Editing a nanobody against a DUF4325 domain

The target is a DUF4325 domain-containing protein from Flavobacteriales.

Target sequence: MEINLGDFKNSYSSVFTGRPQGKLARQKLNLDKIDNSSEVIYVIIPDGVSSINPSFFLGLFFDSYKKLKDKFNTKYKFKFLSNNPETINVLQENINDALRNAHNSVNVDFNNLFKL

Starting nanobody, numbered sequentially along the chain: QVQLVESGGGLVQTGDSLRLSCAASGRTFDIFAMGWFRQAPGKERELVAAILAGDGRTYYADFAKGRFTISRDNAKNMLYLRMSSLKPEDTAVYYCAARVETFPGGTKRSEYYWGQGTQVTVSS

Backbone model:
């Protein structure tokens, strides 16, 4: 099954950003239901996207990551339609940064949660 | 920005219960965690309890375990601390705190916000 993120990009921007925008995309894609399925999901990143801000990614996928944990990368596969290798590397690093944040958010150290 | 306003403090007697409230406003969607701190005269500010915005996991300082309960109403953007079996040593200014996480330019940024505090005085 494929989902294309192109419908959730601002037409004036090459960037996915905003945690509320990511949560809205999650709702429209019905990912809560999809997470219960056994299907592998191919997430299509359309040509013309230059970056995915981790806030958008976490709005879209944090609840999936929390449920699936180590199985997240088995469930969701990212495909980049760009022909530019540098753009693909940036997009992959954006996703990797968001997944590291998700991992750290699940494994919180309460002793260092706040700065005085 | 996030603004935090505490209420519900006051003068009570040993053994009483009291509920503190904290109203959060502004960019509350990005709140990662909230907590209650307290500061008695001449002492350092110390963590009382914390709660994670995402899944509601909680943490309590040893002195609070079994007596205090932290909770959050996401729909109203309210944080609560229910305090029971109060003792004179619980006398302090109680502060609401929030940790906000955003990704300006793709890099994680943590910001910390504090309320002005509400006084709790427990008489013997």
């Amino acid at each position: 099954m494929e989902i294309n993120l192109g419908d959730f990009k601002n037409s004036y921007s090459s960037v996915f950003t905003g945690r509320p925008q990511g949560k809205l995309a999650r709702q429209k894609l019905n990912l809560d239901k999809i997470d219960n399925s056994s299907e592998v999901i191919y997430v299509i990143i359309p040509d013309g996207v230059s970056s995915i801000n981790p806030s958008f990614f976490l709005g879209l996928f944090f609840d999936s990551y929390k449920k699936l944990k180590d199985k997240f990368n088995t469930k969701y596969k990212f495909k980049f339609l760009s022909n530019n290798p540098e753009t693909i590397n940036v997009l992959q690093e954006n996703i990797n940064d968001a997944l590291r944040n998700a991992h750290n958010s699940v494994n919180v150290d309460f002793n260092n949660l706040f700065k005085l | 920005q996030v603004q935090l306003v505490e209420s519900g403090g006051g003068l009570v007697q040993t053994g009483d219960s009291l509920r503190l409230s904290c109203a959060a406003s502004g960019r509350t969607f990005d709140i990662f965690a909230m907590g209650w701190f307290r500061q008695a005269p001449g002492k350092e500010r110390e963590l009382v309890a914390a709660i994670l915005a995402g899944d509601g996991r909680t943490y309590y300082a040893d002195f609070a375990k079994g007596r205090f309960t932290i909770s959050r109403d996401n729909a109203k953007n309210m944080l609560y601390l229910r305090m029971s079996s109060l003792k004179p040593e619980d006398t302090a200014v109680y502060y609401c705190a929030a940790r906000v996480e955003t990704f300006p330019g793709g890099t994680k940024r943590s910001e910390y916000y504090w309320g002005q505090g509400t006084q709790v005085t427990v008489s013997s």

All structures and binding outcomes here are computer predictions, not measurements.

With the starting nanobody as the reference, what happens if Tyr59 in CDR2 goes to Trp and Arg99 in CDR3 to Met? The mutant ranks worse and is set aside. In the reference, Tyr59 rests on the target's Phe110, while Arg99 lies against the target's Leu113 and Phe114 and hydrogen bonds to the Leu113 backbone. The mutant has no reliable predicted placement. Tryptophan may be too bulky, and methionine lacks arginine's hydrogen bond donors, but the two effects cannot be separated.

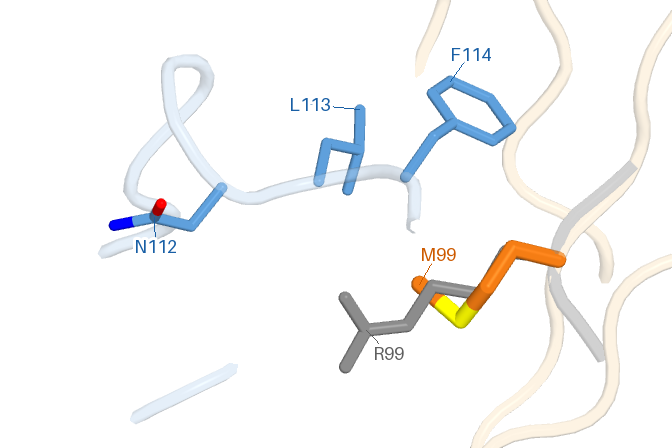
Arg99 to Met, overlaid on the earlier pose near target Asn112, Leu113 and Phe114, with the old side chain gray, the new one orange and the target's residues blue. Dashes in these pictures mark polar contacts in a single prediction; the description keeps to bonds found in a majority of the models.

How does Glu101 to Ser, in CDR3, compare? The modelled interaction gets weaker, so the glutamate stays. Glu101 only grazes the target's Asn101, yet with serine the model cannot settle on a binding arrangement. So faint a contact does not explain the result.

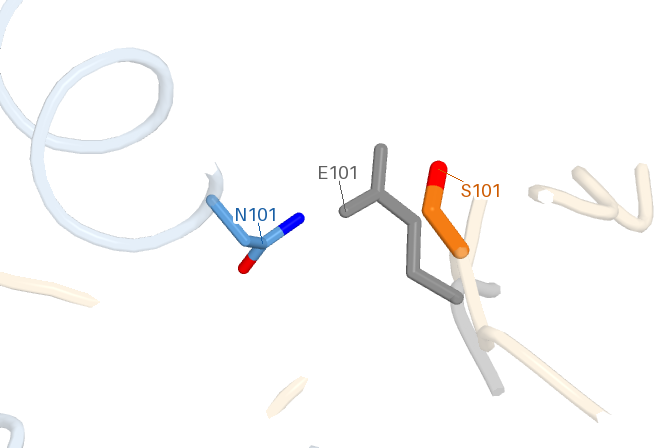
Glu101 to Ser, overlaid on the earlier pose beside target Asn101.

What about Tyr59 to Leu in CDR2, together with Tyr112 to Phe in CDR3? This mutant is inferior by the score, and neither edit is kept. Tyr59 offers an aromatic ring to the target's Phe110, and Tyr112 lies against the target's Phe114 and Lys115. The edits remove the first ring and the second residue's hydroxyl, leaving no dependable pose. Both mutants that replace Tyr59 rank worse, which suggests that it matters, though each carries another edit.

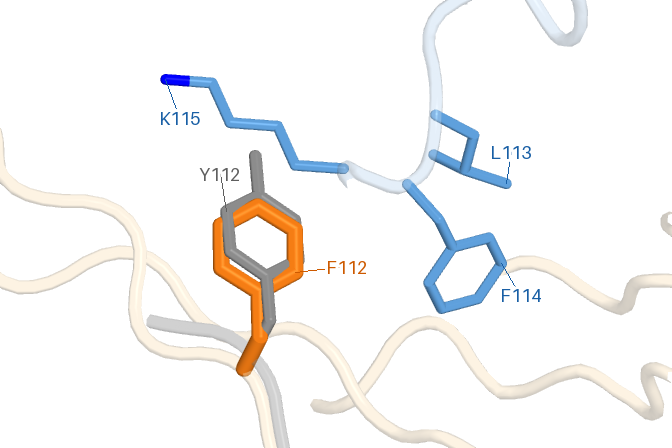
Tyr112 to Phe, overlaid on the earlier pose near target Leu113, Phe114 and Lys115.

Does Phe103 to Tyr, in CDR3, change the ranking? It stays about level, and the reference stands. Phe103 touches the target's Pro54, Ser55, Leu58 and Asn101, with a backbone hydrogen bond to target Asn53. Tyrosine sits differently, against the target's Asp97, Arg100 and Asn101, and hydrogen bonds to target Asn104. The binder's Asp55 also picks up target Phe62. One set of contacts appears to be traded for another of similar worth.

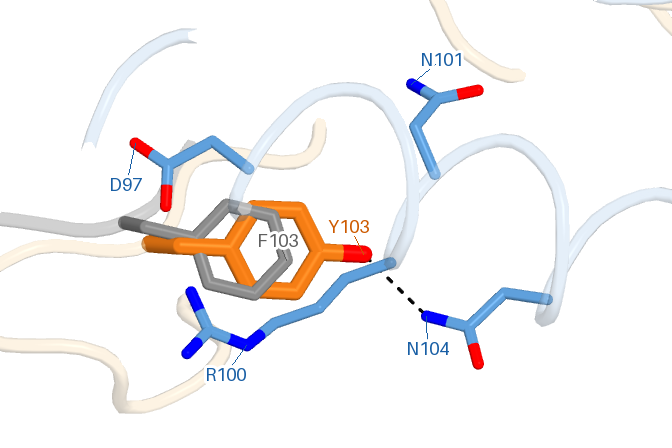
Phe103 to Tyr near target Asp97, Arg100, Asn101 and Asn104, with the old binder overlaid on the new pose.

What follows from Leu52 to Phe in CDR2? Predicted binding weakens, and the edit is dropped. Leu52 nestles against a hydrophobic cluster made of the target's Val108, Phe110 and Leu113. Phenylalanine is also hydrophobic, but it gives no trustworthy pose. Its larger, rigid ring probably fits poorly where leucine sits.

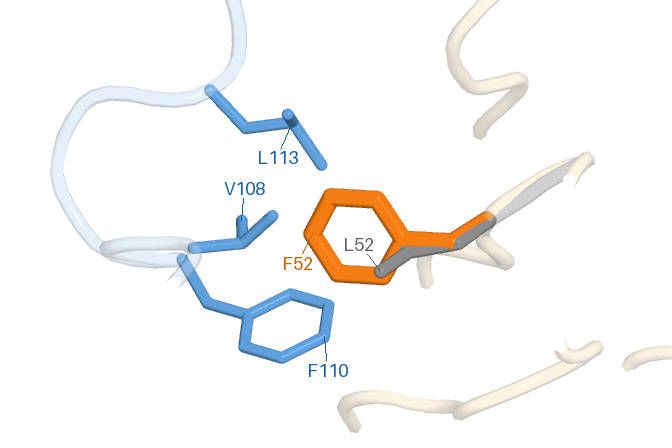
Leu52 to Phe, overlaid on the earlier pose among target Val108, Phe110 and Leu113.

Suppose Gly54 in CDR2 goes to Ile and Tyr112 in CDR3 to Asp: how does the mutant fare? It ranks better and becomes the reference. Gly54 merely brushes the target's Lys66, whereas isoleucine reaches the target's Leu58, Phe62 and Ser105, covering a largely hydrophobic helical surface. Asp112 keeps tyrosine's contact with target Phe114 and, in place of leaning on target Lys115, hydrogen bonds to its backbone.

The surrounding interface adjusts too. The binder's Phe32 gains target Asn101 and Asn104, and its Asp55 gains target Phe62. Its Leu52 leaves target Leu113, while its Arg57 and Phe103 lose hydrogen bonds to target Val106 and Asn53, respectively. Either edit, or both, could account for the improvement.

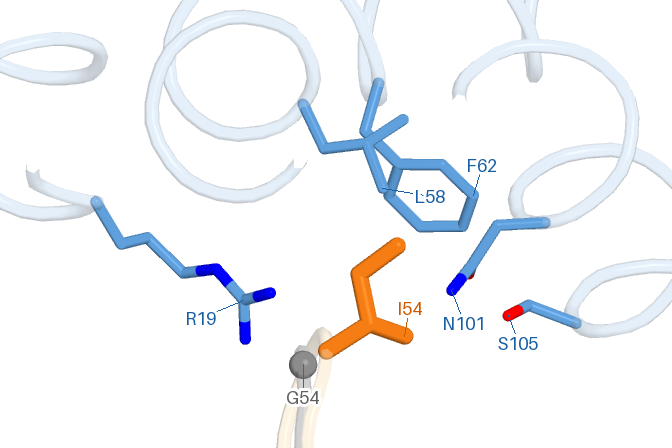
Gly54 to Ile near target Leu58, Phe62 and Ser105, with the old binder overlaid on the new pose.

What does Phe29 to His do in CDR1? The score shows no real difference, so phenylalanine remains. In the current reference, Phe29 touches the target's Asn53. His29 instead makes a backbone hydrogen bond with target Ser55, while the binder's Arg99 stops leaning on target Leu113. This polar part of the target seems to accept either ring.

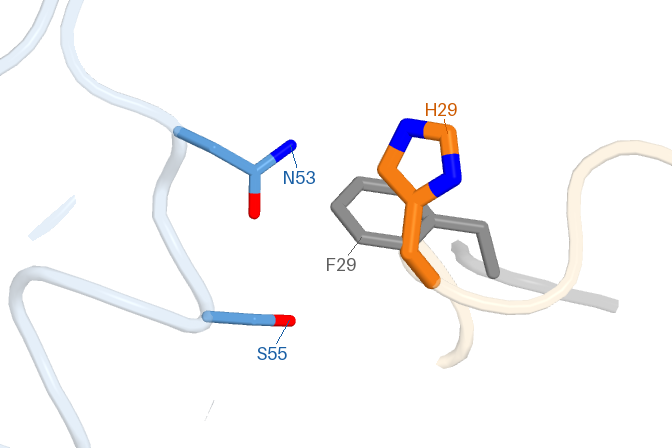
Phe29 to His beside target Asn53 and Ser55.

How do Met34 to Ile in CDR1 and Ala97 to Tyr in CDR3 work out together? The modelled interaction becomes far weaker, and both are discarded. Met34 hardly meets the target's Phe114, but the small Ala97 lies directly against it. No credible pose emerges for the mutant. Tyrosine could take the space that the target's ring needs, although a branched residue at 34, a position that usually faces the nanobody's core, might also disturb the fold.

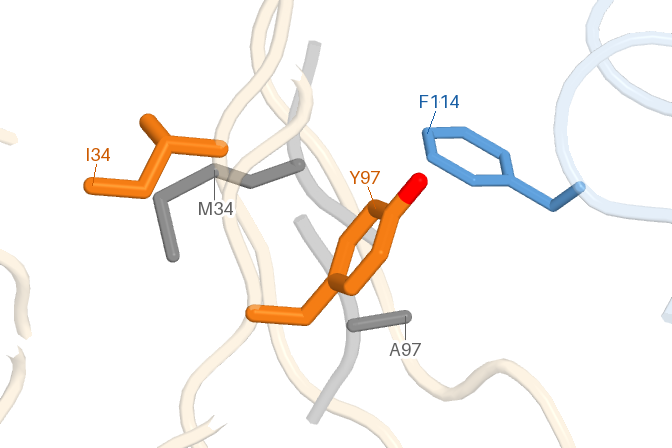
Ala97 to Tyr and Met34 to Ile near target Phe114.

Where does Ile54 to Asp, in CDR2, rank? It roughly ties with the reference, which keeps isoleucine. Aspartate gives up the target's Leu58, stays against target Phe62, hydrogen bonds to target Ser105 and forms a salt bridge with target Arg19. The binder's Asp55 gains a salt bridge with target Lys66, but its Arg57 comes near that same positive charge, and its Arg99 loses packing against target Leu113. Because hydrophobic and charged target residues adjoin here, position 54 can apparently use either chemistry.

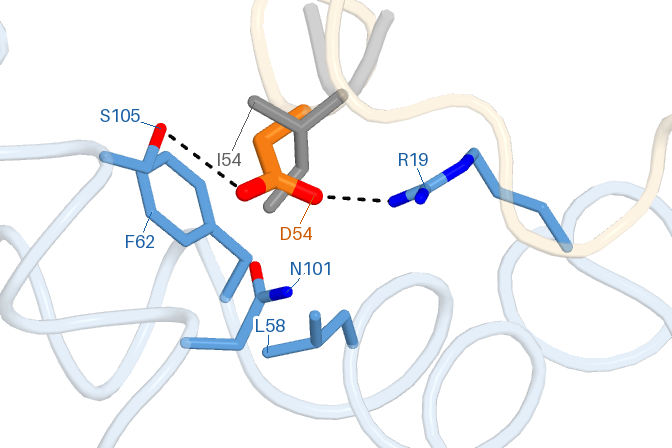
Ile54 to Asp among target Arg19, Leu58, Phe62 and Ser105.

What is the effect of Lys108 to Leu in CDR3? The mutant is superior by the score and takes over as the reference. Both side chains only skim the target's Asn104, and the binder's Phe32 loses its contact with target Asn101. The edit removes a positive charge, but the contacts do not account for the gain.

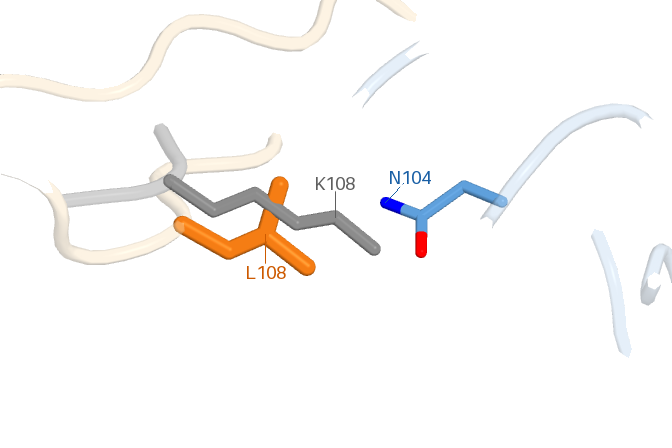
Lys108 to Leu beside target Asn104.

How does the design respond to Asp112 to Gly in CDR3? It ranks worse, so aspartate is retained. Asp112 touches the target's Phe114 and hydrogen bonds to the backbone of target Lys115, whereas glycine makes no lasting contact. The framework's Phe37 also loses target Leu116, and a new backbone hydrogen bond between the binder's Asp30 and target Arg19 does not appear to compensate. A side chain at 112 probably helps secure the target's C-terminal tail.

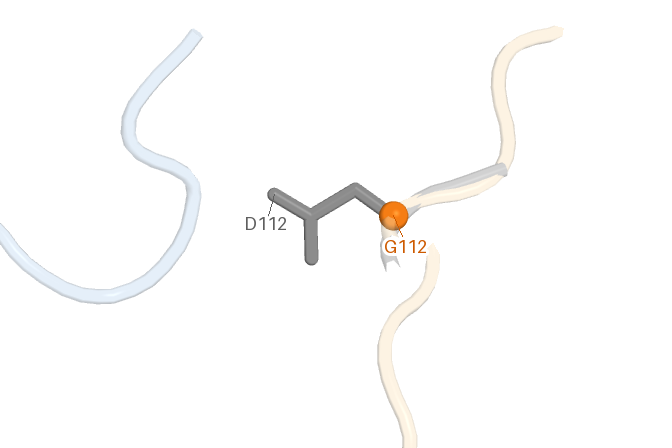
Asp112 to Gly, with the old binder overlaid on the new pose and no target residue near enough to draw.

What comes of Leu52 to Asp in CDR2? The mutant ranks far worse and is left behind. Leu52 now lies against the target's Val108 and Phe110, and with aspartate the binder finds no convincing placement. Burying a carboxylate against these nonpolar side chains would strip away its water without offering a partner, a likely reason for the large drop.

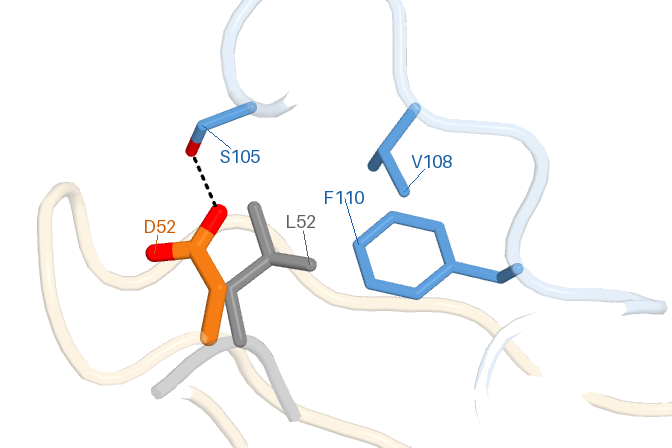
Leu52 to Asp near target Ser105, Val108 and Phe110.

And Asp55 to Ile, also in CDR2? The modelled interaction gets much stronger, making this mutant the reference. Asp55 holds a charged group against the target's Phe62. Isoleucine covers both Phe62 and target Leu58, and makes a backbone hydrogen bond with target Arg19. The neighboring Ile54 shifts from target Phe62 to target Pro54, the binder's Leu52 gains target Ser105, and its Phe32 recovers target Asn101. Matching a hydrophobic side chain to this hydrophobic patch plausibly explains the gain, helped by the resettling around it.

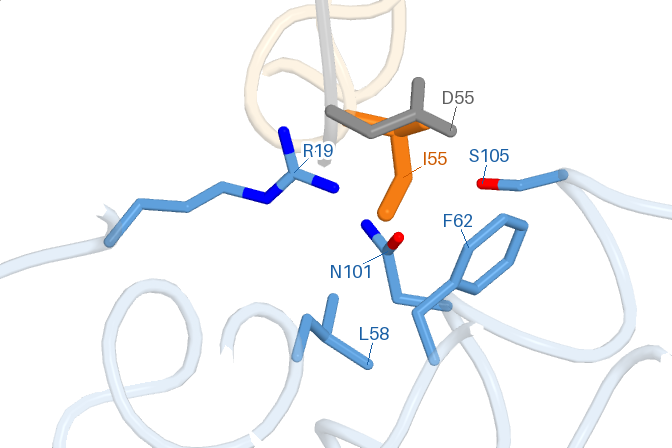
Asp55 to Ile near target Arg19, Leu58 and Phe62, with the old binder overlaid on the new pose.

What if Ala33 in CDR1 goes to Ile while Ile54 in CDR2 goes to Val? By the score the pair is inferior, and the reference is unchanged. Ala33 scarcely reaches the target's Leu113 and Phe114, while isoleucine presses on both and on target Phe110. Val54 keeps the target's Pro54 and Leu58 and adds target Ser55 and Asn101. The framework's Trp114 gains target Phe114 as well.

Established contacts disappear, however: the binder's Phe32 loses target Leu113, its Phe37 loses target Leu116, and its Leu52 loses target Val108. Extra bulk at 33 may push the tail out of place, though the valine could also contribute. New contacts at an edited position can come at the expense of others.

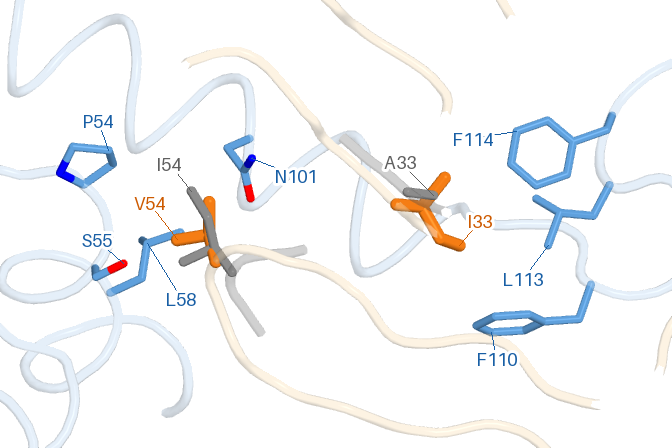
Ile54 to Val and Ala33 to Ile near target Pro54, Leu58, Phe110, Leu113 and Phe114.

How does Thr102 to Glu, in CDR3, turn out? Predicted binding is essentially unchanged, and threonine stays. Neither residue makes a persistent contact with the target, so the added charge presumably faces solvent.

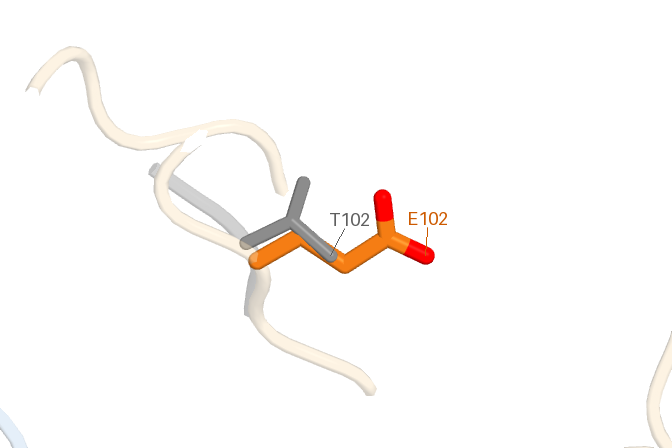
Thr102 to Glu, with no target residue near enough to draw.

What does the model make of Phe103 to Arg in CDR3? The mutant ranks about the same and is not adopted. Phe103 by now rests only on the target's Arg100. Arginine keeps that contact and forms salt bridges with the target's Glu93 and Asp97, but it also brings its positive charge close to Arg100. Attraction and repulsion may cancel, and exposed salt bridges often add little. As with the earlier tyrosine, this position appears tolerant.

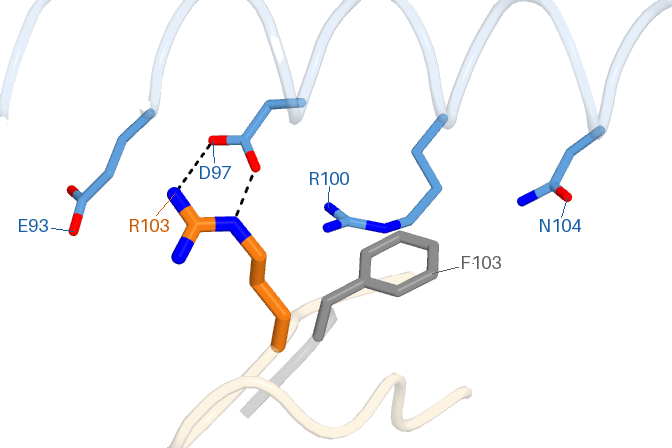
Phe103 to Arg near target Glu93, Asp97 and Arg100.

How does Leu52 to Pro in CDR2 compare with the reference? It is far inferior by the score and is rejected. Leu52 spans the target's Ser105, Val108 and Phe110, while the proline mutant cannot be placed with confidence. Proline has less reach and constrains the backbone, which may distort CDR2. With phenylalanine and aspartate also ranking worse, leucine's shape seems to matter along with its hydrophobicity.

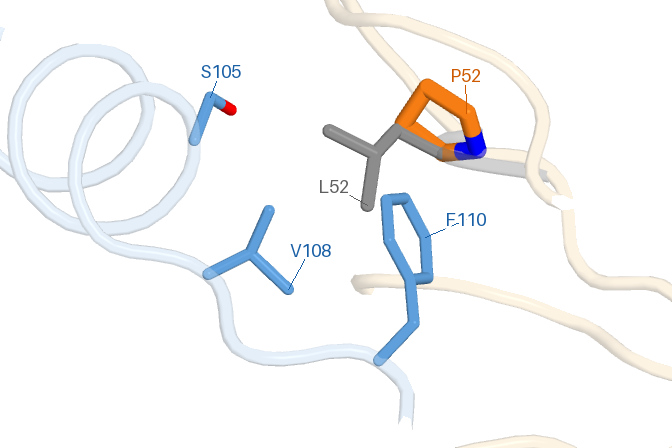
Leu52 to Pro, overlaid on the earlier pose near target Ser105, Val108 and Phe110.

What happens with Arg99 to His in CDR3? The modelled interaction strengthens, and the edit is carried forward. Arg99 hydrogen bonds to the backbone of the target's Leu113 and lies against target Leu113 and Phe114, but its charge sits near target Lys115. Histidine preserves the hydrogen bond and the packing and is mostly neutral, so relief of that repulsion is the likely benefit. Unlike the methionine tried earlier in a double mutant, its side chain can still donate a hydrogen bond.

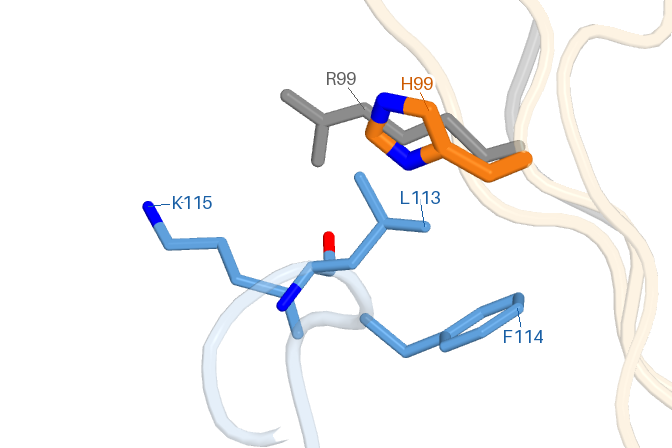
Arg99 to His beside target Leu113, Phe114 and Lys115.

This last mutant is the best overall. It ranks far better than the starting nanobody and has a confidently predicted interface. It carries Gly54 to Ile, Asp55 to Ile, Arg99 to His, Lys108 to Leu and Tyr112 to Asp.

Final sequence: QVQLVESGGGLVQTGDSLRLSCAASGRTFDIFAMGWFRQAPGKERELVAAILAIIGRTYYADFAKGRFTISRDNAKNMLYLRMSSLKPEDTAVYYCAAHVETFPGGTLRSEDYWGQGTQVTVSS

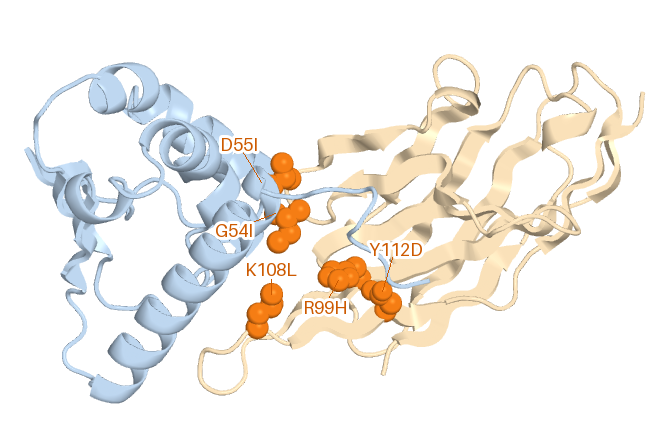
The whole final complex, with the target pale blue, the binder pale orange and the side chains that differ from the start as orange spheres.

The predictions favor a binder that holds the target's C-terminal tail while covering the nearby helices. Along the tail, target Val108 and Phe110 are best met by leucine at binder position 52, with Tyr59, Ala50 and the framework's Leu47 also against Phe110. Target Leu113 and Phe114 suit an uncharged hydrogen bond donor at binder position 99, probably with small residues at 33 and 97. The binder's Asp112 engages the backbone of target Lys115, and the framework's Phe37, Arg45 and Trp114 surround target Leu116.

On the helices, the clearest preference is for a hydrophobic side chain at binder position 55, facing target Leu58 and Phe62. Position 54 accepts isoleucine or aspartate, and 29, 102 and 103 tolerate the substitutions tried. The predictions also favor the binder's Leu108, for unclear reasons, and its Glu101, which hydrogen bonds to target Asn104 in the final model. They argue against an aromatic ring, a negative charge or proline at 52, glycine at 112, positive charge near target Lys115 and, less certainly, extra bulk where the tail lies against the nanobody.